# Designing a minibinder for a bacterial MoaD/ThiS family protein

Our target is a bacterial MoaD/ThiS family protein.

Target sequence: MTALNTSNQPTINLNLYATLSTYRPRNPSHYPIQSGMTLGELVEQLLIPSSTAVTVFVNGKTVAMDSQLRGNEEVKIFPLMGGG

Starting binder: PVPSLAQLKRMLFELLQVMEEVVEEEQPPEQRRRFRREARELRREIRRGRVSERLLRKLRRLARRFLGDDGREYAEMYLRRVRRGLREFERAAQ

Co-folded model of the target and the binder:
């Protein structure tokens, strides 16, 4: 009865738009994360340069970059024109 | 720096590209076709004309008709940036 403590690595549904598509990983619809990973850490892990301005929506709401992911979120990353 | 007319147009084409990608991902084929038809008309208007508040309102309406809440919010944020640029462009042209 034990064995079903199998760890399922949490995943998110990740969408990258327009010029950000160059950073799209494998399996974006089930992209593995660590529980508690921040959006800033996610962006860094995707290799999006720190100079690239982005807007991130999590489950339809804009959130701060220090916000944490737990798994099963819908994450959309859009380019933010003007660089500033 | 003050954007040129060409830069303002490029911003609008980029917004339409983002919107099309969202629509292709989130909408059924009939809605994708409707969006593409309307976007084609707006692309022609952008190429041919000036950037104006009326054109920005048309893009806002397109976003409201075809996108979900997050896409609409993104489009609003984006269009506010374009509008700011448009006002700067108009001021510099006086």
């Amino acid at each position: 009865m034990t064995a079903l403590n199998t760890s399922n690595q949490p995943t998110i549904n990740l969408n990258l738009y327009a010029t950000l598509s160059t950073y799209r990983p494998r399996n974006p619809s089930h992209y593995p994360i660590q529980s508690g990973m921040t959006l800033g850490e996610l962006v860094e892990q995707l290799l999006i340069p720190s100079s690239t301005a982005v807007t991130v929506f999590v489950n339809g709401k804009t959130v701060a970059m220090d916000s944490q992911l737990r798994g099963n979120e819908e994450v959309k990353i859009f380019p933010l024109m003007g660089g500033g | 720096p003050v954007p040129s007319l060409a830069q303002l147009k490029r911003m609008l084409f980029e917004l339409l590209q983002v919107m099309e990608e969202v629509v292709e991902e989130e909408q059924p084929p009939e809605q994708r076709r409707r969006f593409r038809r309307e976007a084609r008309e707006l692309r022609r208007e952008i190429r041919r004309g000036r950037v104006s508040e009326r054109l920005l309102r048309k893009l806002r309406r397109l976003a409201r008709r075809f996108l979900g809440d997050d896409g609409r919010e993104y489009a609003e944020m984006y269009l506010r940036r374009v509008r700011r640029g448009l006002r700067e462009f108009e001021r510099a042209a006086q």

Every structure and every effect on binding here is a computational prediction, and none has been measured.

## Around the target's Ala18 and Phe57

We begin with three edits to the binder: glutamate 21 to lysine, glutamate 26 to aspartate and glutamate 73 to glutamine. In helix 1, Glu21 hydrogen-bonds to the backbone of the target's Ala18, and Glu26 forms a salt bridge with its Lys76. In helix 4, Glu73 rests against the target's Phe57.

This variant shows greatly reduced predicted binding, with no reliable placement on the target. Reversing a charge or shortening a salt-bridge partner could each do harm, but we cannot separate the edits. The starting binder remains the parent, our best design so far.

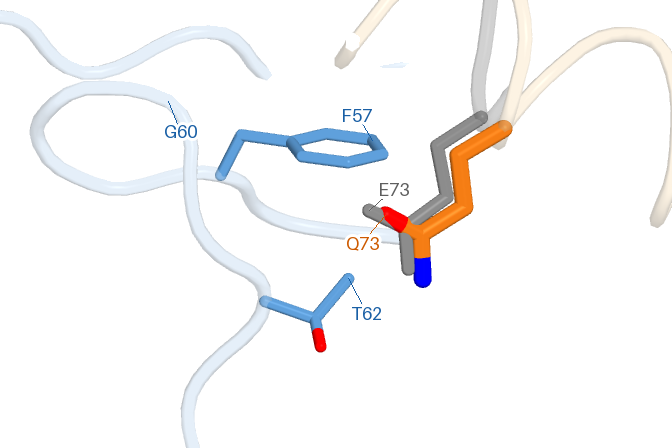
Glutamate 73 to glutamine near the target's Phe57, Gly60 and Thr62, with the old side chain gray, the new one orange and target residues blue. The close-ups each come from a single predicted structure, whose polar contacts are dashed; the discussion ignores those that don't recur across predictions.

Next comes valine 18 to alanine, in helix 1, where the valine touches the target's Phe78. In summary, predicted binding goes up. Alanine still reaches Phe78, while the binder's Glu14 gains a hydrogen bond to the target's Thr19 and its Tyr78 meets the target's Leu80. A smaller side chain probably lets the helices settle more snugly. This design becomes the parent.

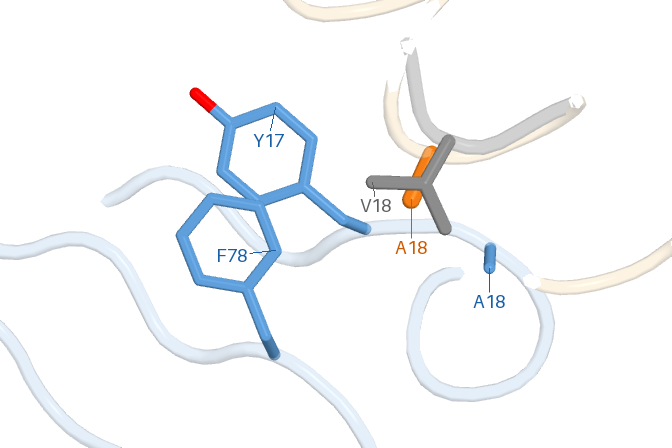
Valine 18 to alanine, with the target's Tyr17, Ala18 and Phe78.

Now take glutamate 73 to valine, replacing the acid that lies against the target's Phe57. We can class this edit as neutral for predicted affinity. Valine keeps that contact, and the binder's Met11 picks up the target's Gly82. The ring apparently accepts a small hydrocarbon as readily as glutamate's carbon chain. We keep the parent.

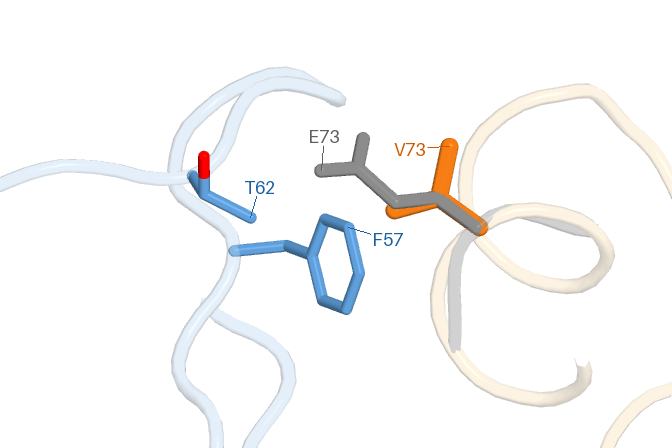
Glutamate 73 to valine, with the target's Phe57 and Thr62.

At the same spot beside Phe57, we try glutamate 73 to arginine. This may render the binder less potent than the parent, according to the prediction. Arginine keeps Phe57 and hydrogen-bonds to the backbone of the target's Gly60. Other contacts appear around the target's Leu80 to Gly82, but the binder's Asp70 stops nestling against the target's Lys76. Perhaps the new positive charge competes for Asp70. Extra contacts need not mean a better design, and we leave this edit behind.

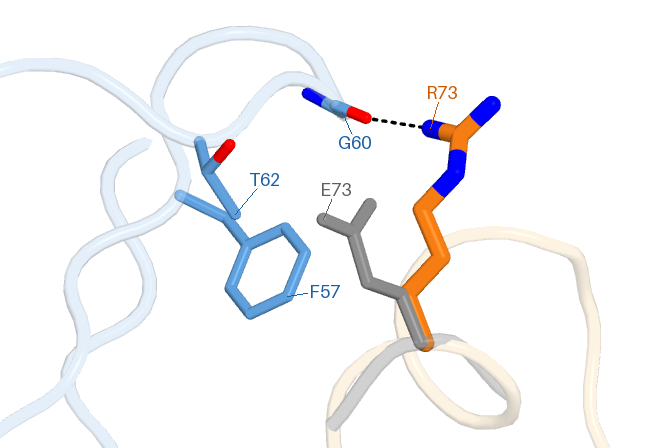
Glutamate 73 to arginine, with the target's Phe57, Gly60 and Thr62.

Back in helix 1, the edit is glutamate 21 to aspartate. The parent's glutamate lies against the target's Tyr17 and hydrogen-bonds to the Ala18 backbone. There is reason to expect binding that is neither stronger nor weaker. Aspartate preserves both interactions, so a shorter acid seems sufficient. The binder's Glu25 no longer leans on Tyr17, and its Asp70 approaches the like-charged Glu74 of the target, at no evident net cost. The parent stays.

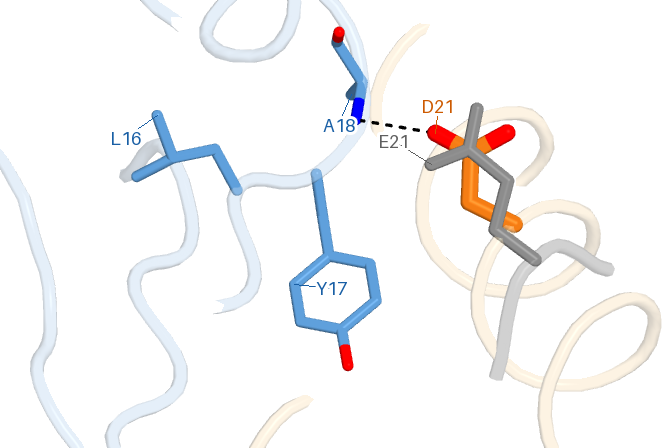
Glutamate 21 to aspartate, with the target's Leu16, Tyr17 and Ala18.

What about glutamate 21 to leucine, at that same contact with Tyr17 and the Ala18 backbone? This variant shows far weaker predicted binding, and no convincing complex emerges. Leucine's side chain cannot form hydrogen bonds, so it may leave a polar backbone group on the target covered but unpartnered. We keep the glutamate.

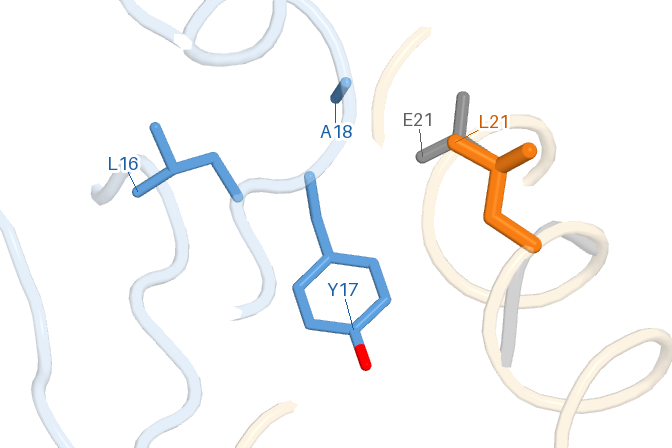
Glutamate 21 to leucine, overlaid on the parent's pose, with the target's Leu16, Tyr17 and Ala18.

We return to the Phe57 contact with glutamate 73 to isoleucine. The short version is that predicted binding holds level. Isoleucine touches the ring too, and the binder's Glu14 adds a hydrogen bond to the backbone of the target's Met81. As with valine, a greasier side chain seems to earn nothing here, so the parent stands.

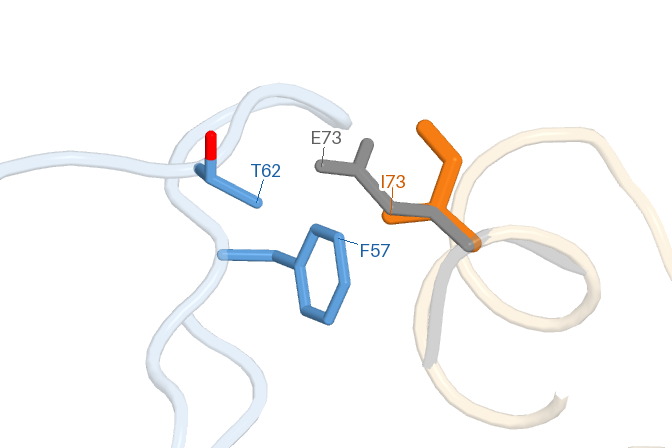
Glutamate 73 to isoleucine, with the target's Phe57 and Thr62.

## The target's tail and the nearby helices

Our next edit is methionine 11 to glutamine, in helix 1. The methionine sits against Met81 in the target's C-terminal tail. This one counts as affinity-enhancing in the prediction. Glutamine maintains the contact, while the binder's Glu14 loses its own with Met81. A polar side chain of similar length may suit a partly exposed position, though the contacts do not explain the gain. We carry the edit forward.

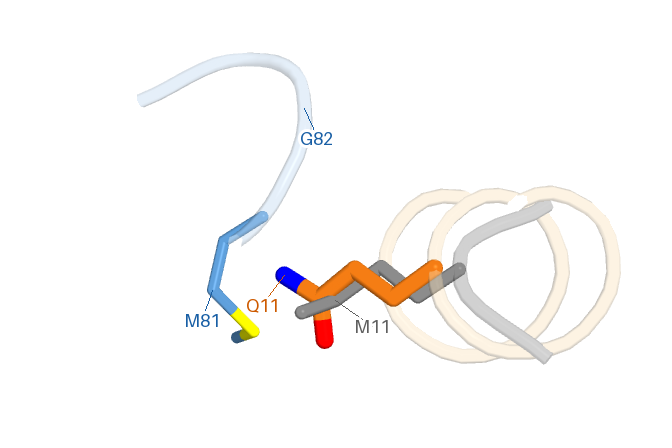
Methionine 11 to glutamine, with the target's Met81 and Gly82.

In helix 4, consider arginine 83 to leucine. The arginine has no lasting contact with the target. The edit is predicted to leave the binder about as potent as its parent. Leucine also stays clear of the target, which probably explains the indifference, although the binder's Tyr78 gains a hydrogen bond to the target's Gly82 backbone. We do not adopt it.

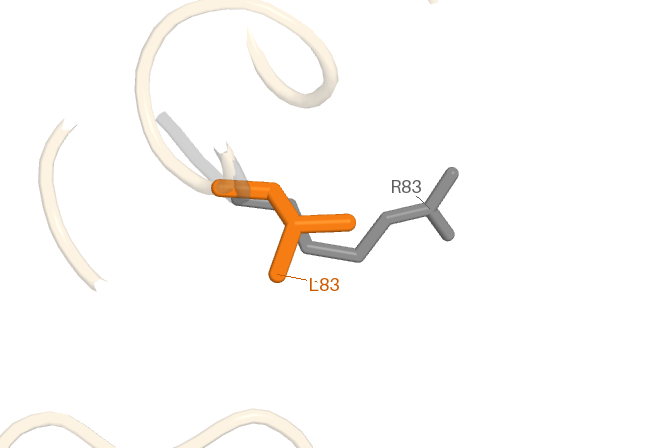
Arginine 83 to leucine, with no target residue near enough to draw.

This design combines glutamate 25 to leucine, tyrosine 74 to arginine and arginine 81 to tyrosine. In helix 1, Glu25 touches and hydrogen-bonds to the target's Tyr17. In helix 4, Tyr74 lies against the target's Phe57 and Phe78 and hydrogen-bonds to its Pro79 backbone, while Arg81 meets its Leu80 and Met81.

We have reason to expect much weaker binding, and the binder finds no dependable position. Putting a charge where a ring meets two phenylalanines is a plausible cause, but the edits are confounded. All are dropped.

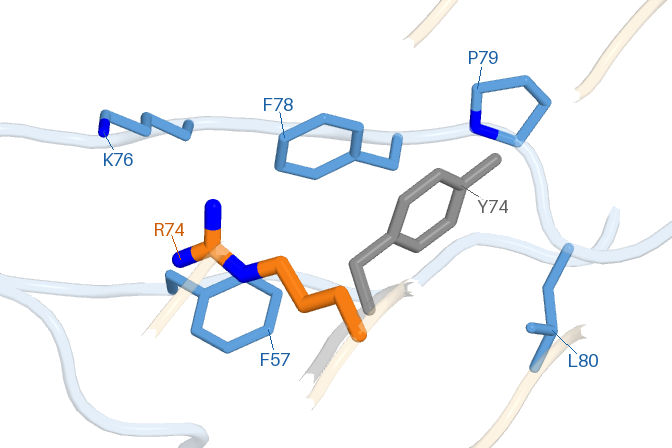
Tyrosine 74 to arginine, overlaid on the parent's pose, with the target's Phe57, Lys76, Phe78, Pro79 and Leu80.

Farther along helix 4 comes arginine 91 to alanine, at a residue that makes no consistent contact with the target. The variant shows essentially unchanged predicted binding. Alanine makes no such contact either, so this position appears to lie outside the interface. The parent is retained.

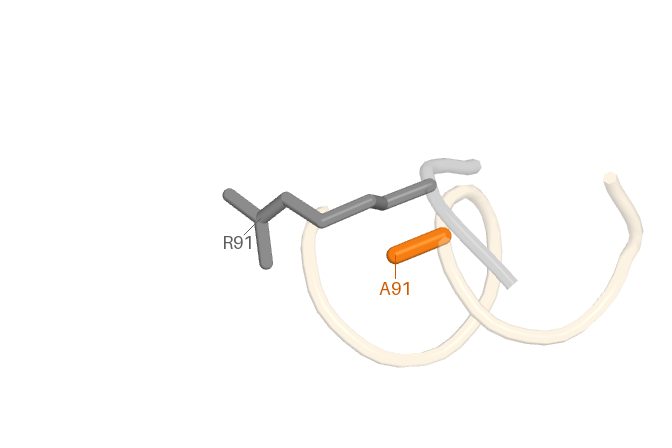
Arginine 91 to alanine, with no target residue within drawing range.

Now we try glutamate 14 to lysine, in helix 1. The glutamate hydrogen-bonds to the target's Thr19 and touches its Pro79. The direction of predicted binding is sharply downward. Lysine holds no stable contact with the target, which suggests that a long, positively charged side chain fits this spot poorly. We discard the edit.

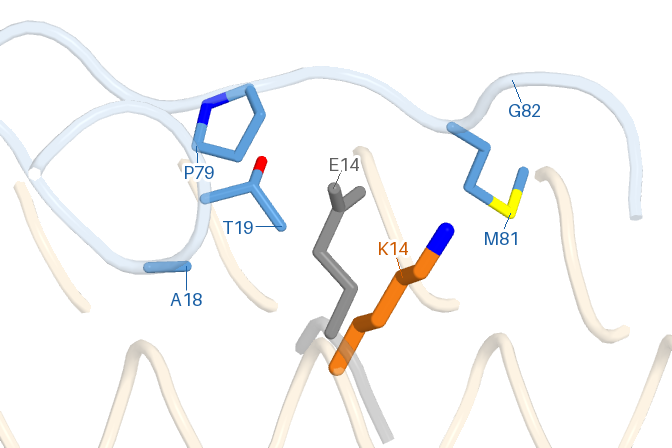
Glutamate 14 to lysine, with the target's Ala18, Thr19, Pro79, Met81 and Gly82.

Then we have glutamate 14 to valine, glutamine 27 to aspartate and arginine 81 to glutamine together. Glu14 engages the target's Thr19 and Pro79, Gln27 sits in a loop without a regular target partner, and Arg81 rests on the target's Leu80 and Met81.

The prediction puts this design in the affinity-enhancing class, and it becomes the parent. Val14 sits against Thr19, while Asp27 remains out of contact. Gln81 touches Met81 and hydrogen-bonds to its backbone, and the binder's Tyr74 now reaches the target's Thr55. No single edit can take the credit. Still, the hydrogen bond at position 14 appears dispensable, so its loss alone probably does not account for the lysine result.

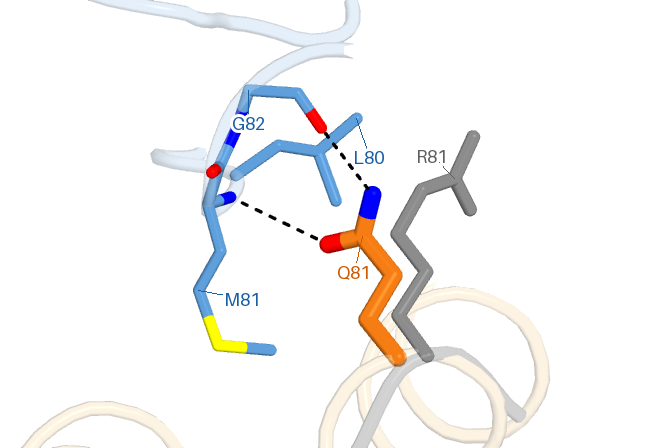
Arginine 81 to glutamine, with the target's Leu80, Met81 and Gly82.

## The target's aromatic face

The following design has glutamate 21 to tryptophan, glutamate 73 to glutamine and methionine 77 to glutamine. Glu21 contacts the target's Tyr17 and Ala18 backbone, while Glu73 and Met77 both touch its Phe57.

Together these edits may render the binder far less potent, and no trustworthy arrangement is predicted. Given the leucine result, we might suspect the bulky tryptophan at position 21, but weakened packing at position 77 could also contribute. The parent is unchanged.

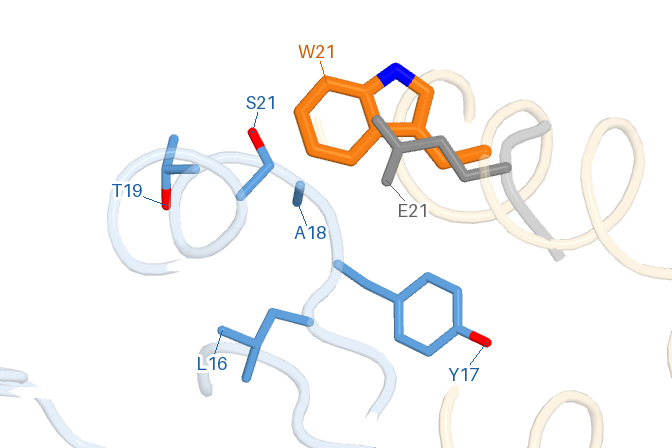
Glutamate 21 to tryptophan, with the target's Leu16, Tyr17, Ala18, Thr19 and Ser21.

Staying with that contact to Tyr17 and the Ala18 backbone, we try glutamate 21 to glutamine. There is reason to expect about the same binding. Glutamine keeps both interactions and adds a hydrogen bond to the target's Ser21. Glutamate, aspartate and glutamine all offer an oxygen that accepts hydrogen bonds, which may matter more here than charge. We stay with the parent.

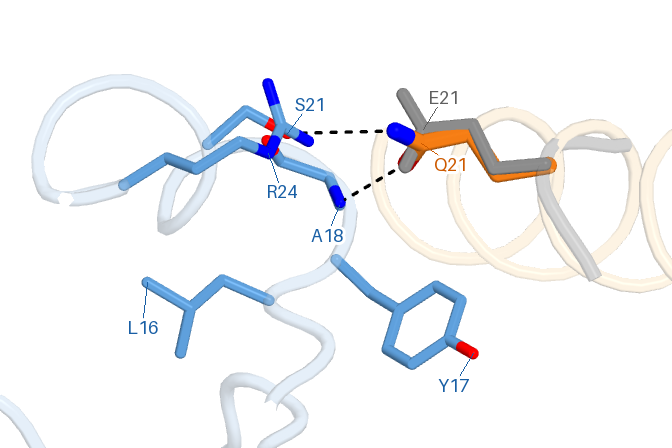
Glutamate 21 to glutamine, with the target's Leu16, Tyr17, Ala18, Ser21 and Arg24.

Here is glutamate 73 to glutamine by itself, at the contact with the target's Phe57. The variant shows predicted binding much like the parent's and is not carried forward. Glutamine still touches the ring, so the negative charge seems unnecessary. This points to the accompanying edits as the likelier trouble in both earlier combinations containing it.

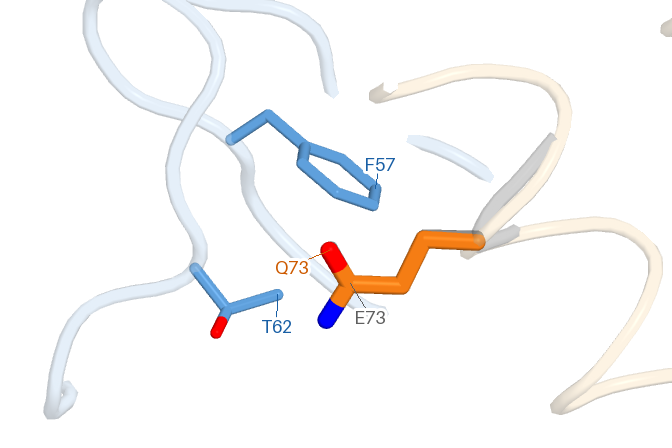
Glutamate 73 to glutamine, with the target's Phe57 and Thr62.

We also see glutamate 25 to leucine alone. The glutamate lies along the target's Tyr17 and hydrogen-bonds to it. In brief, predicted binding hardly moves, and the parent remains. Leucine gives up the hydrogen bond but stays against the ring, where nonpolar contact is apparently enough. Although the parent has since changed, this shifts suspicion in the earlier combination toward positions 74 and 81.

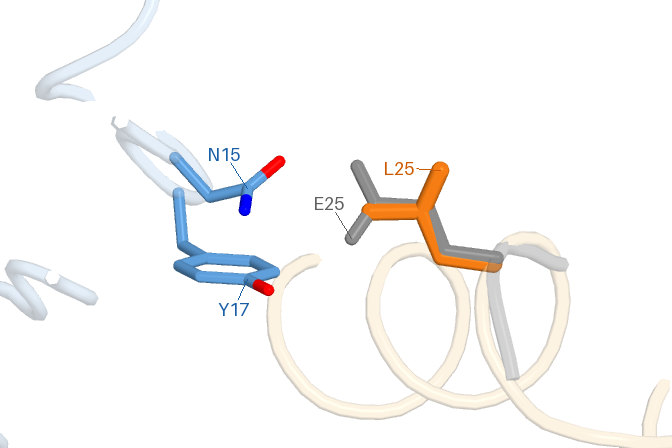
Glutamate 25 to leucine, with the target's Asn15 and Tyr17.

Now consider tyrosine 74 to leucine. This helix 4 tyrosine touches the target's Thr55, Phe57, Phe78, Pro79 and Leu80, and hydrogen-bonds to the Pro79 backbone. The edit is classed as strongly affinity-reducing in the prediction, and we set it aside.

Leucine retains only the phenylalanines. The binder's Tyr78 takes up contact and a backbone hydrogen bond with Pro79 but leaves Met81. The binder's Asp70 loses packing with the target's Lys76, and its Glu26 nears the target's Glu74, a like charge. Hydrophobicity alone seems unable to replace the ring's reach and its hydroxyl.

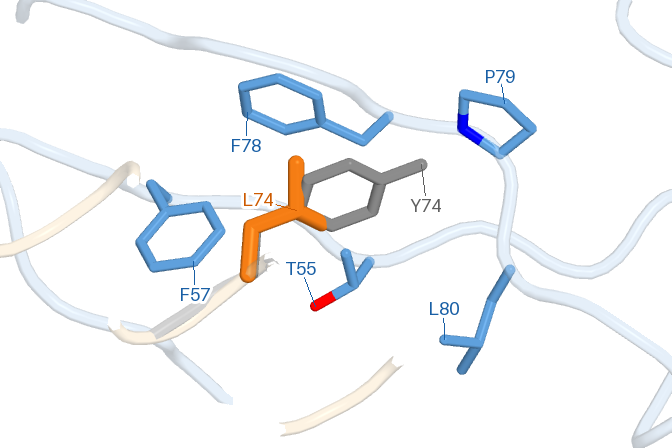
Tyrosine 74 to leucine, with the target's Thr55, Phe57, Phe78, Pro79 and Leu80.

We turn to glutamine 17 to asparagine, glutamate 26 to tyrosine and tyrosine 74 to serine. In helix 1, Gln17 touches the target's Ala18 and Glu26 pairs with its Lys76. Tyr74 spans the patch from Thr55 to Leu80 and bonds to the Pro79 backbone.

These edits are expected to make the binder much less potent, and no credible docking results. Serine is probably too short to stand in for tyrosine, though the removed salt bridge and the shorter residue 17 may also matter. We keep the parent.

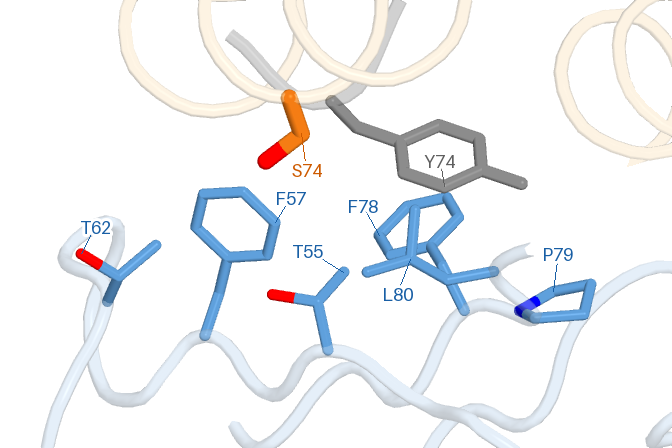
Tyrosine 74 to serine, overlaid on the parent's pose, with the target's Thr55, Phe57, Thr62, Phe78, Pro79 and Leu80.

## What this target wants from a binder

The best design overall carries valine 18 to alanine, methionine 11 to glutamine, and the joint edits glutamate 14 to valine, glutamine 27 to aspartate and arginine 81 to glutamine. Its interface is modelled with confidence, and its predicted binding is far better than the starting binder's.

Final binder: PVPSLAQLKRQLFVLLQAMEEVVEEEDPPEQRRRFRREARELRREIRRGRVSERLLRKLRRLARRFLGDDGREYAEMYLRQVRRGLREFERAAQ

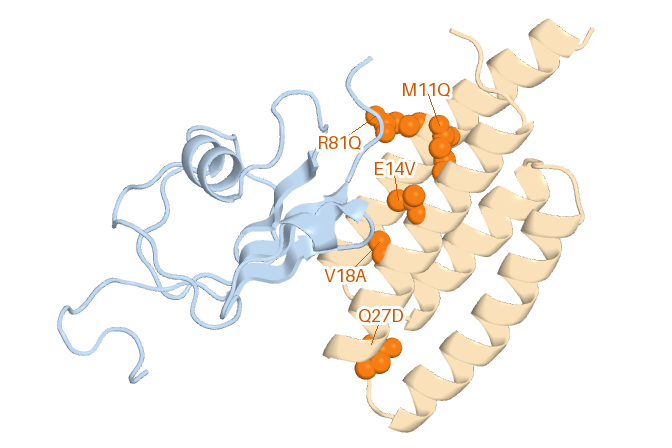
The final complex, with the target pale blue, the binder pale orange and side chains that differ from the start as orange spheres.

The predictions favor two main anchors on the binder. One is tyrosine at 74, covering the target's Phe57 and Phe78 and bonding to its Pro79 backbone. The other is a hydrogen-bond acceptor at 21, facing the target's Ala18 backbone, where glutamate, aspartate and glutamine all serve.

Around these, they favor a small alanine at 18 against the target's Phe78 and glutamine at 11 beside its Met81. Valine at 14 and glutamine at 81 are supported only as part of a combination. The binder's Glu26 and Asp70 pair with the target's Lys76, and Val22, Met77 and Tyr78 supply nonpolar contact, though none is tested alone. Positions 25 and 73 accept certain polar or nonpolar side chains without gain, and the edits at 83 and 91 make little difference.

What the predictions advise against is lysine at 14, arginine at 73, leucine at 21, and giving up the tyrosine at 74.